Scientist: This site asks a binder to cover exposed aromatic and aliphatic side chains while also satisfying the acidic groups and backbone atoms around them. The target is a type II toxin-antitoxin system RelE/ParE family toxin from Pasteurellaceae.

Its sequence is: MDRVRFNLTEDSFQDKYLYEYFLYGSKHKNIPSDIENTLAHKLDMLDSANTLSDLRSPPGNKLEKLEPKTTGLYSIRVNVKYRLIFKYKESNSPKITELRLDKHQYRL

The starting minibinder, 74 residues long, is: SEAEEKRIALTRLLRNLEKYRDGEITEENGEKQRDAVREQALLVKDDLPPGEPFDDDNFMASIRRIFEAVLRAQ

Predicted starting complex, target first:
Amino acid sequence: MDRVRFNLTEDSFQDKYLYEYFLYGSKHKNIPSDIENTLAHKLDMLDSANTLSDLRSPPGNKLEKLEPKTTGLYSIRVNVKYRLIFKYKESNSPKITELRLDKHQYRL
Amino acid sequence: SEAEEKRIALTRLLRNLEKYRDGEITEENGEKQRDAVREQALLVKDDLPPGEPFDDDNFMASIRRIFEAVLRAQ
Repeated sequence: MDRVRFNLTEDSFQDKYLYEYFLYGSKHKNIPSDIENTLAHKLDMLDSANTLSDLRSPPGNKLEKLEPKTTGLYSIRVNVKYRLIFKYKESNSPKITELRLDKHQYRL
Repeated sequence: SEAEEKRIALTRLLRNLEKYRDGEITEENGEKQRDAVREQALLVKDDLPPGEPFDDDNFMASIRRIFEAVLRAQ
């Protein structure tokens, strides 16, 4: 049976609490309740995507390759305060790793 | 909203079933999965037809029945 190409697994996540939130909805102090629904939708988009380009829609994701570009780090927006950061490497078997929830400290 | 929470719960239920089938979640490492399925089922229970309660001893069958019941109700 065909599956989502990125298919987030435990190894995709930098932080266990985010994987548990993705899979079980487990609460954690680093995930404010007011972002939960949006965060769940963004994680589902990552899990379902076939290519990095799929994440450009919707444009509100604000997909960005982070500096320095050699790190392979990208981000998508959760809201004005939070983003998801992940590592992506183009390959025959593209994978997301180091996925984490990041708070925009300078945007508070 | 309640509708958004129910949609999220349904997506997680399906994902848990797929990962269990694929061997990423097993009975040995899936203690939290059982608790999560029960909590997620409670979020959607009012949209299910009256029927069988969640059965901890038959985890996969319970997930499948809940998912199918929610699809029928939509």

Colleague: Every structure and outcome here is a computer prediction, with nothing measured in an assay.

Scientist: The first round makes the replacement E24N in a binder loop, where the glutamate grazes target N7 and T9. Is this predicted to be a worse binder than the start?

Colleague: Yes, it is expected to bind worse. The variant cannot be placed reliably on the target, and such light contacts don't explain why.

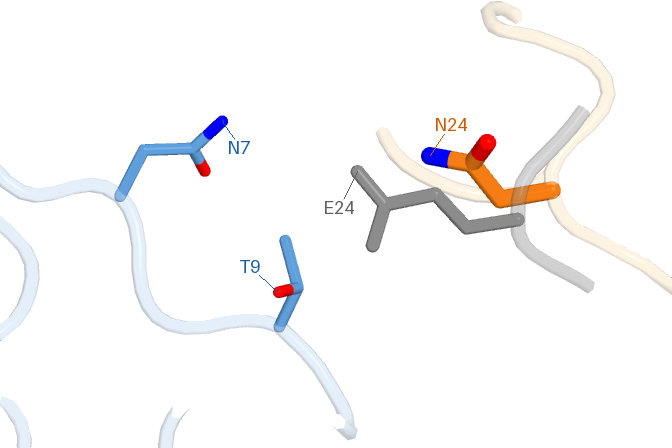
E24N beside target N7 and T9, with the old side chain gray, the new one orange and target residues blue. Throughout, dashed lines are the polar contacts of just the one model drawn; the description keeps to bonds found in a majority of the models.

Scientist: Next come R12M and D22A, in the binder's first helix. R12 hydrogen-bonds to target Y21 and the backbone of Y21 and F22, and rests against Y21 and G25. Binder D22 forms a salt bridge with target R3. Is predicted binding better, or not?

Colleague: Not better. It's modelled as worse, with no dependable bound structure. Both replacements remove a charge, and either could be responsible.

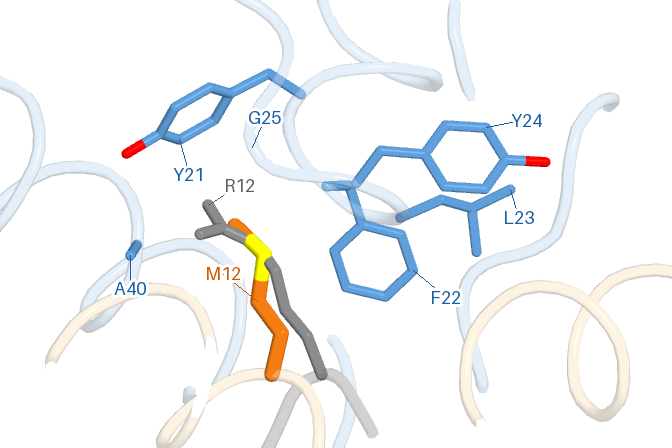
R12M near target Y21, F22 and G25.

Scientist: Then take R12M alone, changing only the arginine that meets target Y21, F22 and G25. Does it give better predicted affinity than the start has?

Colleague: No, poorer predicted affinity, and the placement is again uncertain. Methionine is long and flexible but cannot donate side-chain hydrogen bonds, which probably accounts for the loss.

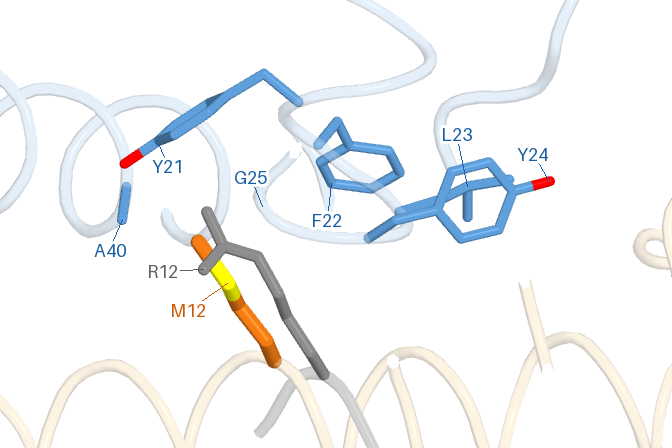
R12M alone, with target Y21, F22 and G25.

Scientist: E24R changes the binder glutamate near target N7 and T9. With it comes K32T in the second helix, where the lysine pairs with target E20 and lies against Y24. Would swapping to this variant improve our hit?

Colleague: No, the prediction is a setback, with no trustworthy contacts to inspect. The charge reversal, the missing salt bridge or both might be responsible.

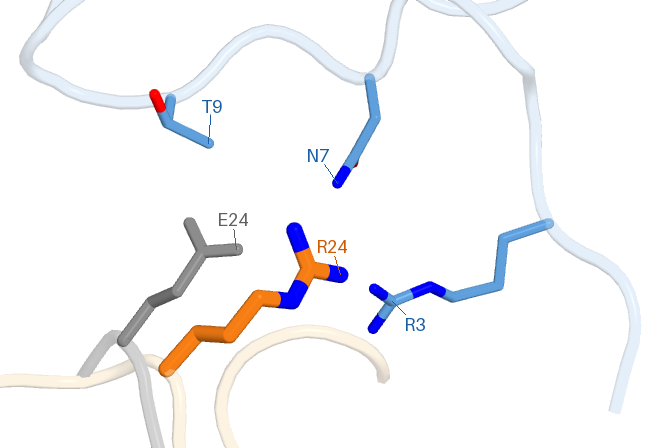
E24R overlaid on the earlier design's pose, near target R3, N7 and T9.

Scientist: R12V puts valine where the binder's arginine hydrogen-bonds to target Y21 and F22. Tighter or looser binding?

Colleague: Far looser, as computed, and the binder's position is unresolved. Valine presumably lacks both the reach and the donors needed here, and its branching suits a helix less well.

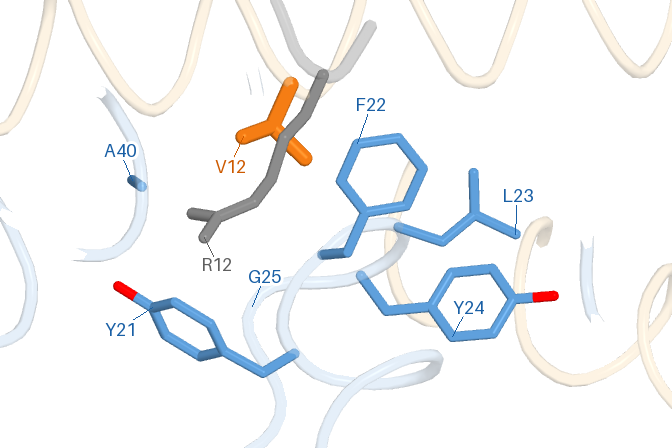
R12V overlaid on the earlier design's pose, near target Y21, F22 and G25.

Scientist: Binder R15, in the first helix, forms salt bridges with target D44 and D47, touches F22 and L23, and hydrogen-bonds to the F22 backbone. Is R15K an improvement?

Colleague: No, it's a predicted step backward, without a reliable complex. Lysine keeps the charge, so I infer that arginine's reach and broad guanidinium group matter too. The start remains the best design so far.

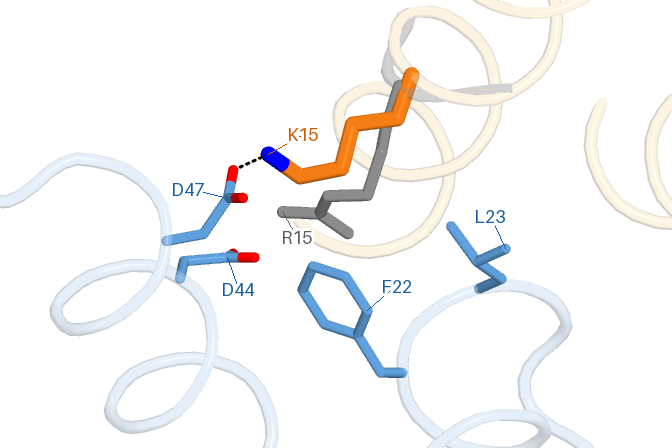
R15K beside target F22, L23, D44 and D47.

Scientist: Its neighbour, binder N16, touches target L23 and hydrogen-bonds to its backbone. Is the binder worse after N16I?

Colleague: No, it is predicted to bind far better. I16 sits against target L23 and Y24, while binder R12 gains contact with target L23, and binder V37 with target Y24. Binder R15 loses its backbone hydrogen bond, and binder K32 leaves target E20 and Y24. Covering this hydrophobic patch seems to outweigh those losses. N16I is carried forward.

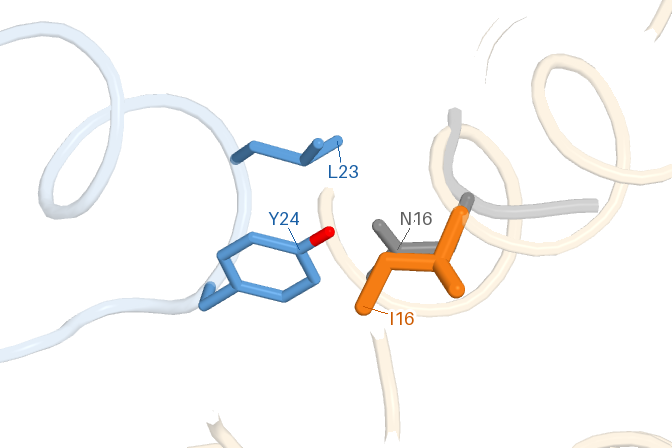
N16I beside target L23 and Y24.

Scientist: On that background, E24A trims the binder glutamate that brushes target N7 and T9. Is binding better, or not?

Colleague: Not better. It's predicted to be far worse. A24 makes no lasting target contact, and binder R12 loses target L23. Yet binder R15 regains its bond to the target's F22 backbone, binder E18 pairs with target R5, and binder K19 hydrogen-bonds to target N7. These contacts don't explain so large a drop.

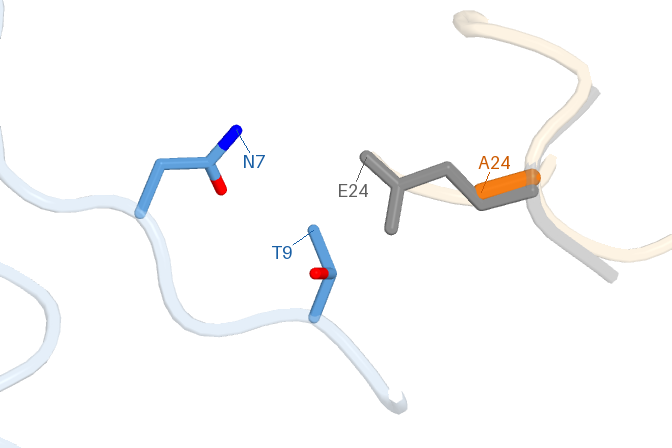
E24A beside target N7 and T9.

Scientist: Binder R12 still hydrogen-bonds to target Y21 and F22, and lies against Y21, L23 and G25. Does R12F give better affinity than the best design so far has?

Colleague: No, far poorer predicted affinity, with no clear docking position. An aromatic ring apparently cannot stand in for arginine's hydrogen bonds, any more than methionine or valine can.

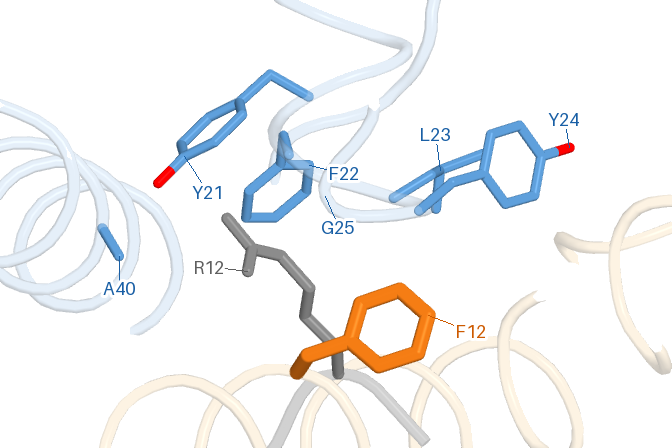
R12F near target Y21, F22, L23 and G25.

Scientist: This round combines K19A and A36H. Binder K19, in the first helix, hydrogen-bonds to the backbone of target L8 and touches L23. Binder A36, in the second, meets target S26. Would this swap improve our hit?

Colleague: No, it's a large predicted setback, and the bound arrangement is uncertain. Alanine cannot supply lysine's hydrogen bond, and histidine may crowd the target loop, but the effects can't be separated.

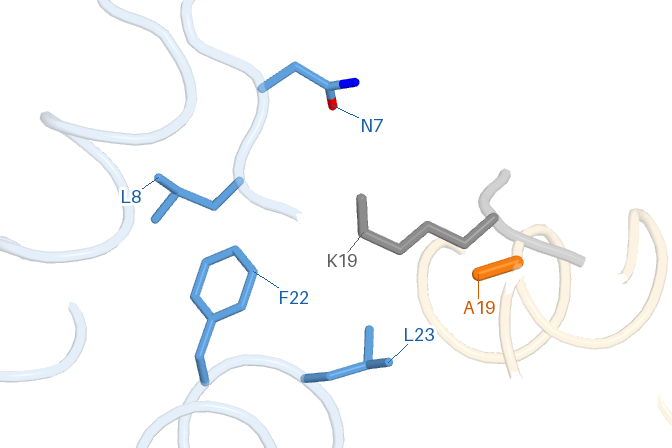
K19A overlaid on the earlier design's pose, near target N7, L8, F22 and L23.

Scientist: Binder I8, early in the first helix, nestles against target N37, A40 and H41. Tighter or looser binding after I8E?

Colleague: Much looser, in the prediction. E8 keeps target N37 and A40 but loses H41. Binder E4 also leaves target H41, hydrogen-bonding to N37 instead, and binder R15 regains its backbone hydrogen bond. The likely cost is partly burying a charge where a nonpolar side chain fits.

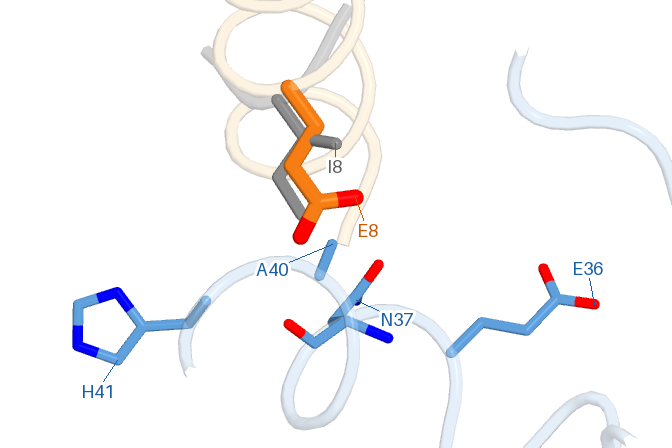
I8E beside target E36, N37, A40 and H41.

Scientist: Now R15G with I16A. Binder R15 bridges to target D44 and D47 and touches F22 and L23, while binder I16 covers target L23 and Y24. Is this variant an improvement?

Colleague: No, it's modelled as a big step backward, with no credible placement. Removing salt bridges and hydrophobic bulk could each hurt, and glycine may weaken the helix.

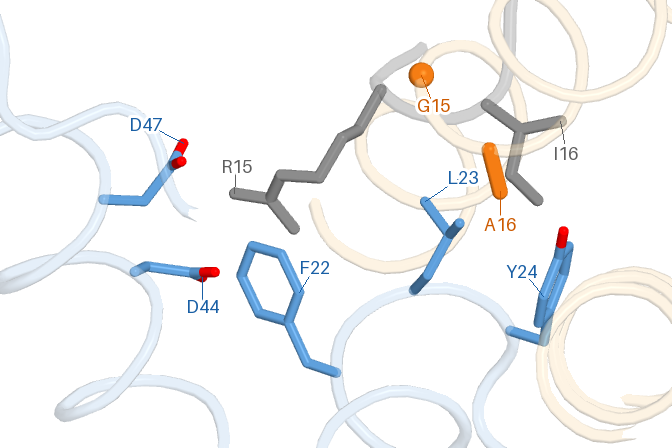
R15G and I16A overlaid on the earlier design's pose, near target F22, L23, Y24, D44 and D47.

Scientist: R15Q and E24P change the binder arginine paired with target D44 and D47, and the glutamate skimming target N7 and T9. Is this a worse binder than the best design so far?

Colleague: Yes, it is expected to bind far worse, and its contacts can't be read reliably. Glutamine cannot form salt bridges, and proline may reshape the loop. Single replacements at both positions also fare poorly, so neither takes sole blame.

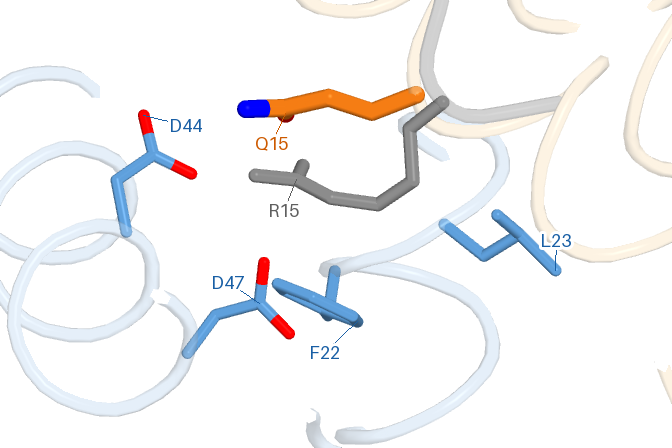
R15Q overlaid on the earlier design's pose, near target F22, L23, D44 and D47.

Scientist: Binder Q40, in the second helix, now only grazes target Y24 and G25. Is binding better after Q40L, or not?

Colleague: Not better. Predicted binding is worse, although L40 does settle against target Y24. The added contact doesn't explain that; perhaps this edge position suits a polar residue.

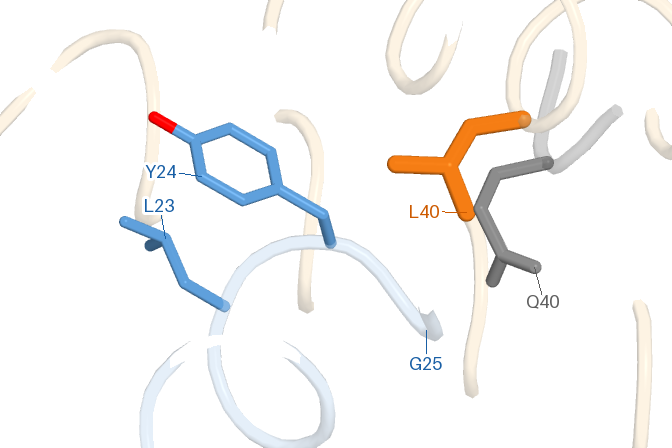
Q40L beside target L23, Y24 and G25.

Scientist: I16M comes with G30I. Binder I16 covers target L23 and Y24, and binder G30, in the second helix, hardly reaches that tyrosine. Does the pair give better affinity?

Colleague: Yes, better predicted affinity. M16 keeps target L23 and Y24, binder I30 rests against the tyrosine, and binder E18 gains a salt bridge with target R5. Fuller coverage of the ring or a steadier helix without glycine could help, but neither replacement is isolated. Both are carried forward.

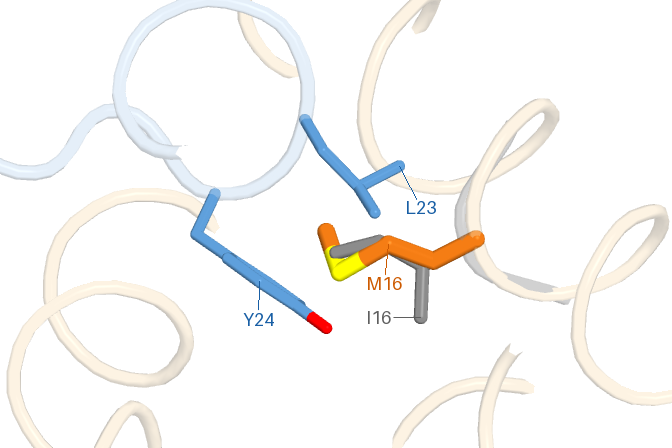
I16M beside target L23 and Y24.

Scientist: Binder V37 also leans on target Y24 from the second helix. Would swapping to V37A improve our hit?

Colleague: No, it's predicted to be a lateral change. A37 scarcely reaches the ring, suggesting that this particular contact contributes little. Valine stays.

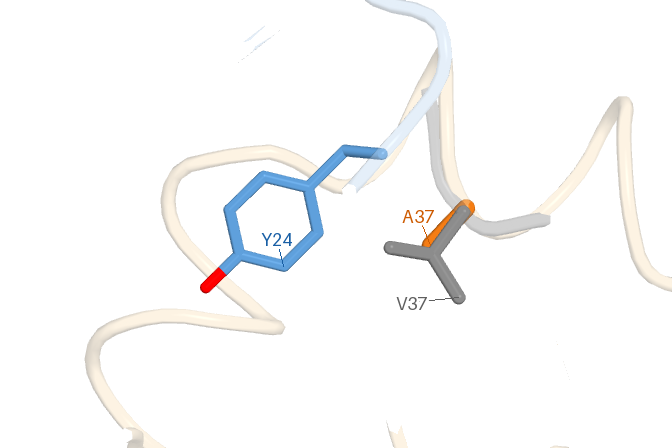
V37A beside target Y24.

Scientist: Binder Q33, a turn away, hydrogen-bonds to target E20 and S26 and lies along Y24. Tighter or looser binding after Q33Y?

Colleague: Far looser, as modelled. Y33 still touches target Y24, but the hydrogen bonds disappear. Binder E4 and I8 also lose target H41, and binder R12 loses its bond to the target's F22 backbone. The bulky ring probably misses glutamine's polar partners and shifts the binder.

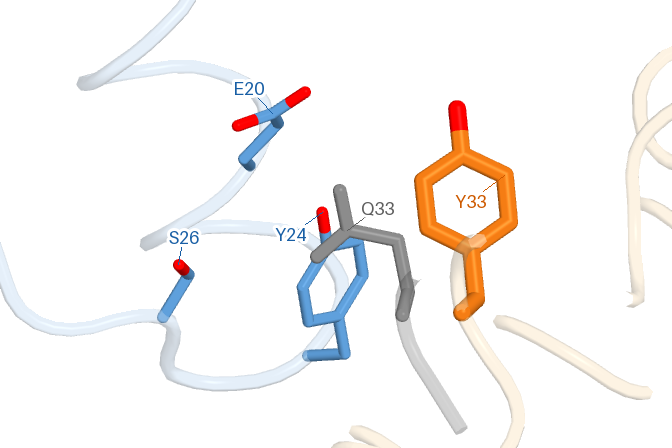
Q33Y beside target E20, Y24 and S26.

Scientist: Binder N29, near the beginning of the second helix, makes only glancing contact with target Y24. Is N29D an improvement over the best design so far?

Colleague: Yes, a predicted improvement, and it is carried forward. D29 touches target Y24 just as lightly, so the contacts offer no explanation. A negative charge near a helix's amino end can stabilize it, but here that is conjecture.

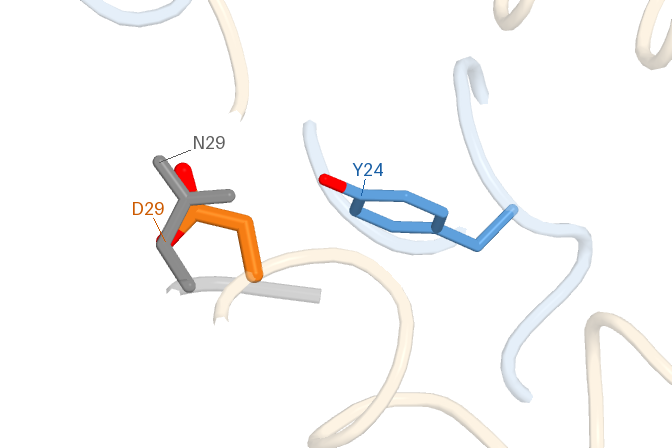
N29D beside target Y24.

Scientist: Binder A36 fits against target Y24 and S26. Is the binder worse after A36L?

Colleague: Yes, it is predicted to bind worse. L36 keeps only target S26, and binder Q33 loses its contact with target E20 and its hydrogen bonds to E20 and S26. A larger side chain probably disturbs that close fit, which is also consistent with the variant containing A36H.

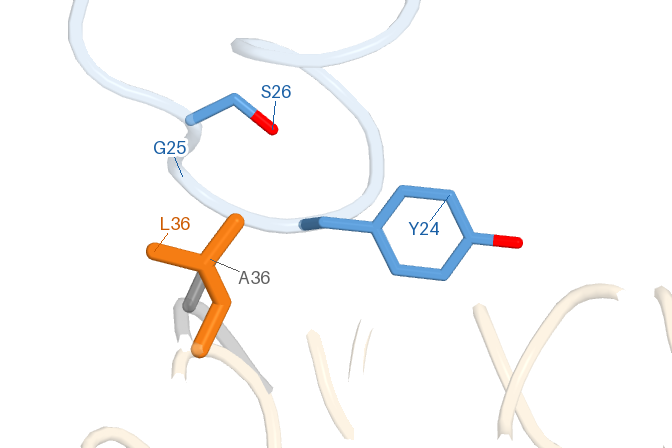
A36L beside target Y24, G25 and S26.

Scientist: Which design is best overall?

Colleague: The one with N16M, N29D and G30I relative to the start. It is predicted to bind far better than the start, with a confidently modelled interface.

Its sequence is: SEAEEKRIALTRLLRMLEKYRDGEITEEDIEKQRDAVREQALLVKDDLPPGEPFDDDNFMASIRRIFEAVLRAQ

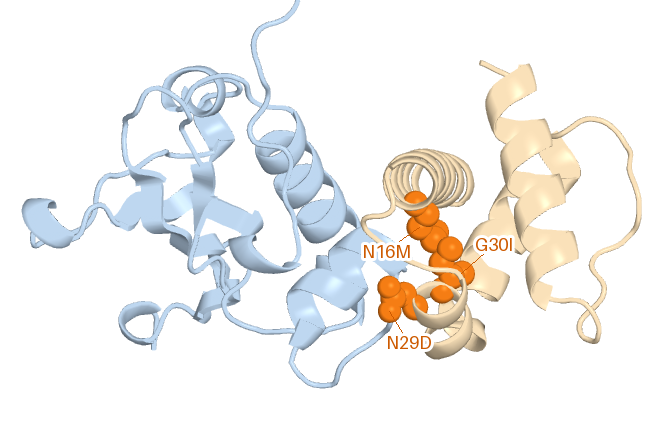
The final complex, with the target pale blue, the binder pale orange and the side chains that differ from the start as orange spheres.

Scientist: So what does this target want from a binder?

Colleague: On the first helix, the predictions favor arginine at binder position 12 for hydrogen bonds to target Y21 and F22, and arginine at 15 for salt bridges with target D44 and D47. They favor nonpolar side chains nearby: isoleucine at binder position 8 against target N37 and A40, and isoleucine or methionine at 16 over target L23 and Y24.

On the second helix, they favor binder Q33 for target E20 and S26, with a small residue at binder position 36. Binder D29 and the loop's E24 are preferred for reasons the contacts leave open. Evidence for binder K19 and I30 comes only from paired replacements, and I30 is not among the final design's steady contacts.

The predictions argue against replacing either arginine, even with lysine at 15, putting an acid at 8, or adding bulk at 33 or 36. Nor do they reward every hydrophobic contact with target Y24: valine at binder position 37 seems dispensable, and leucine at 40 is disfavored.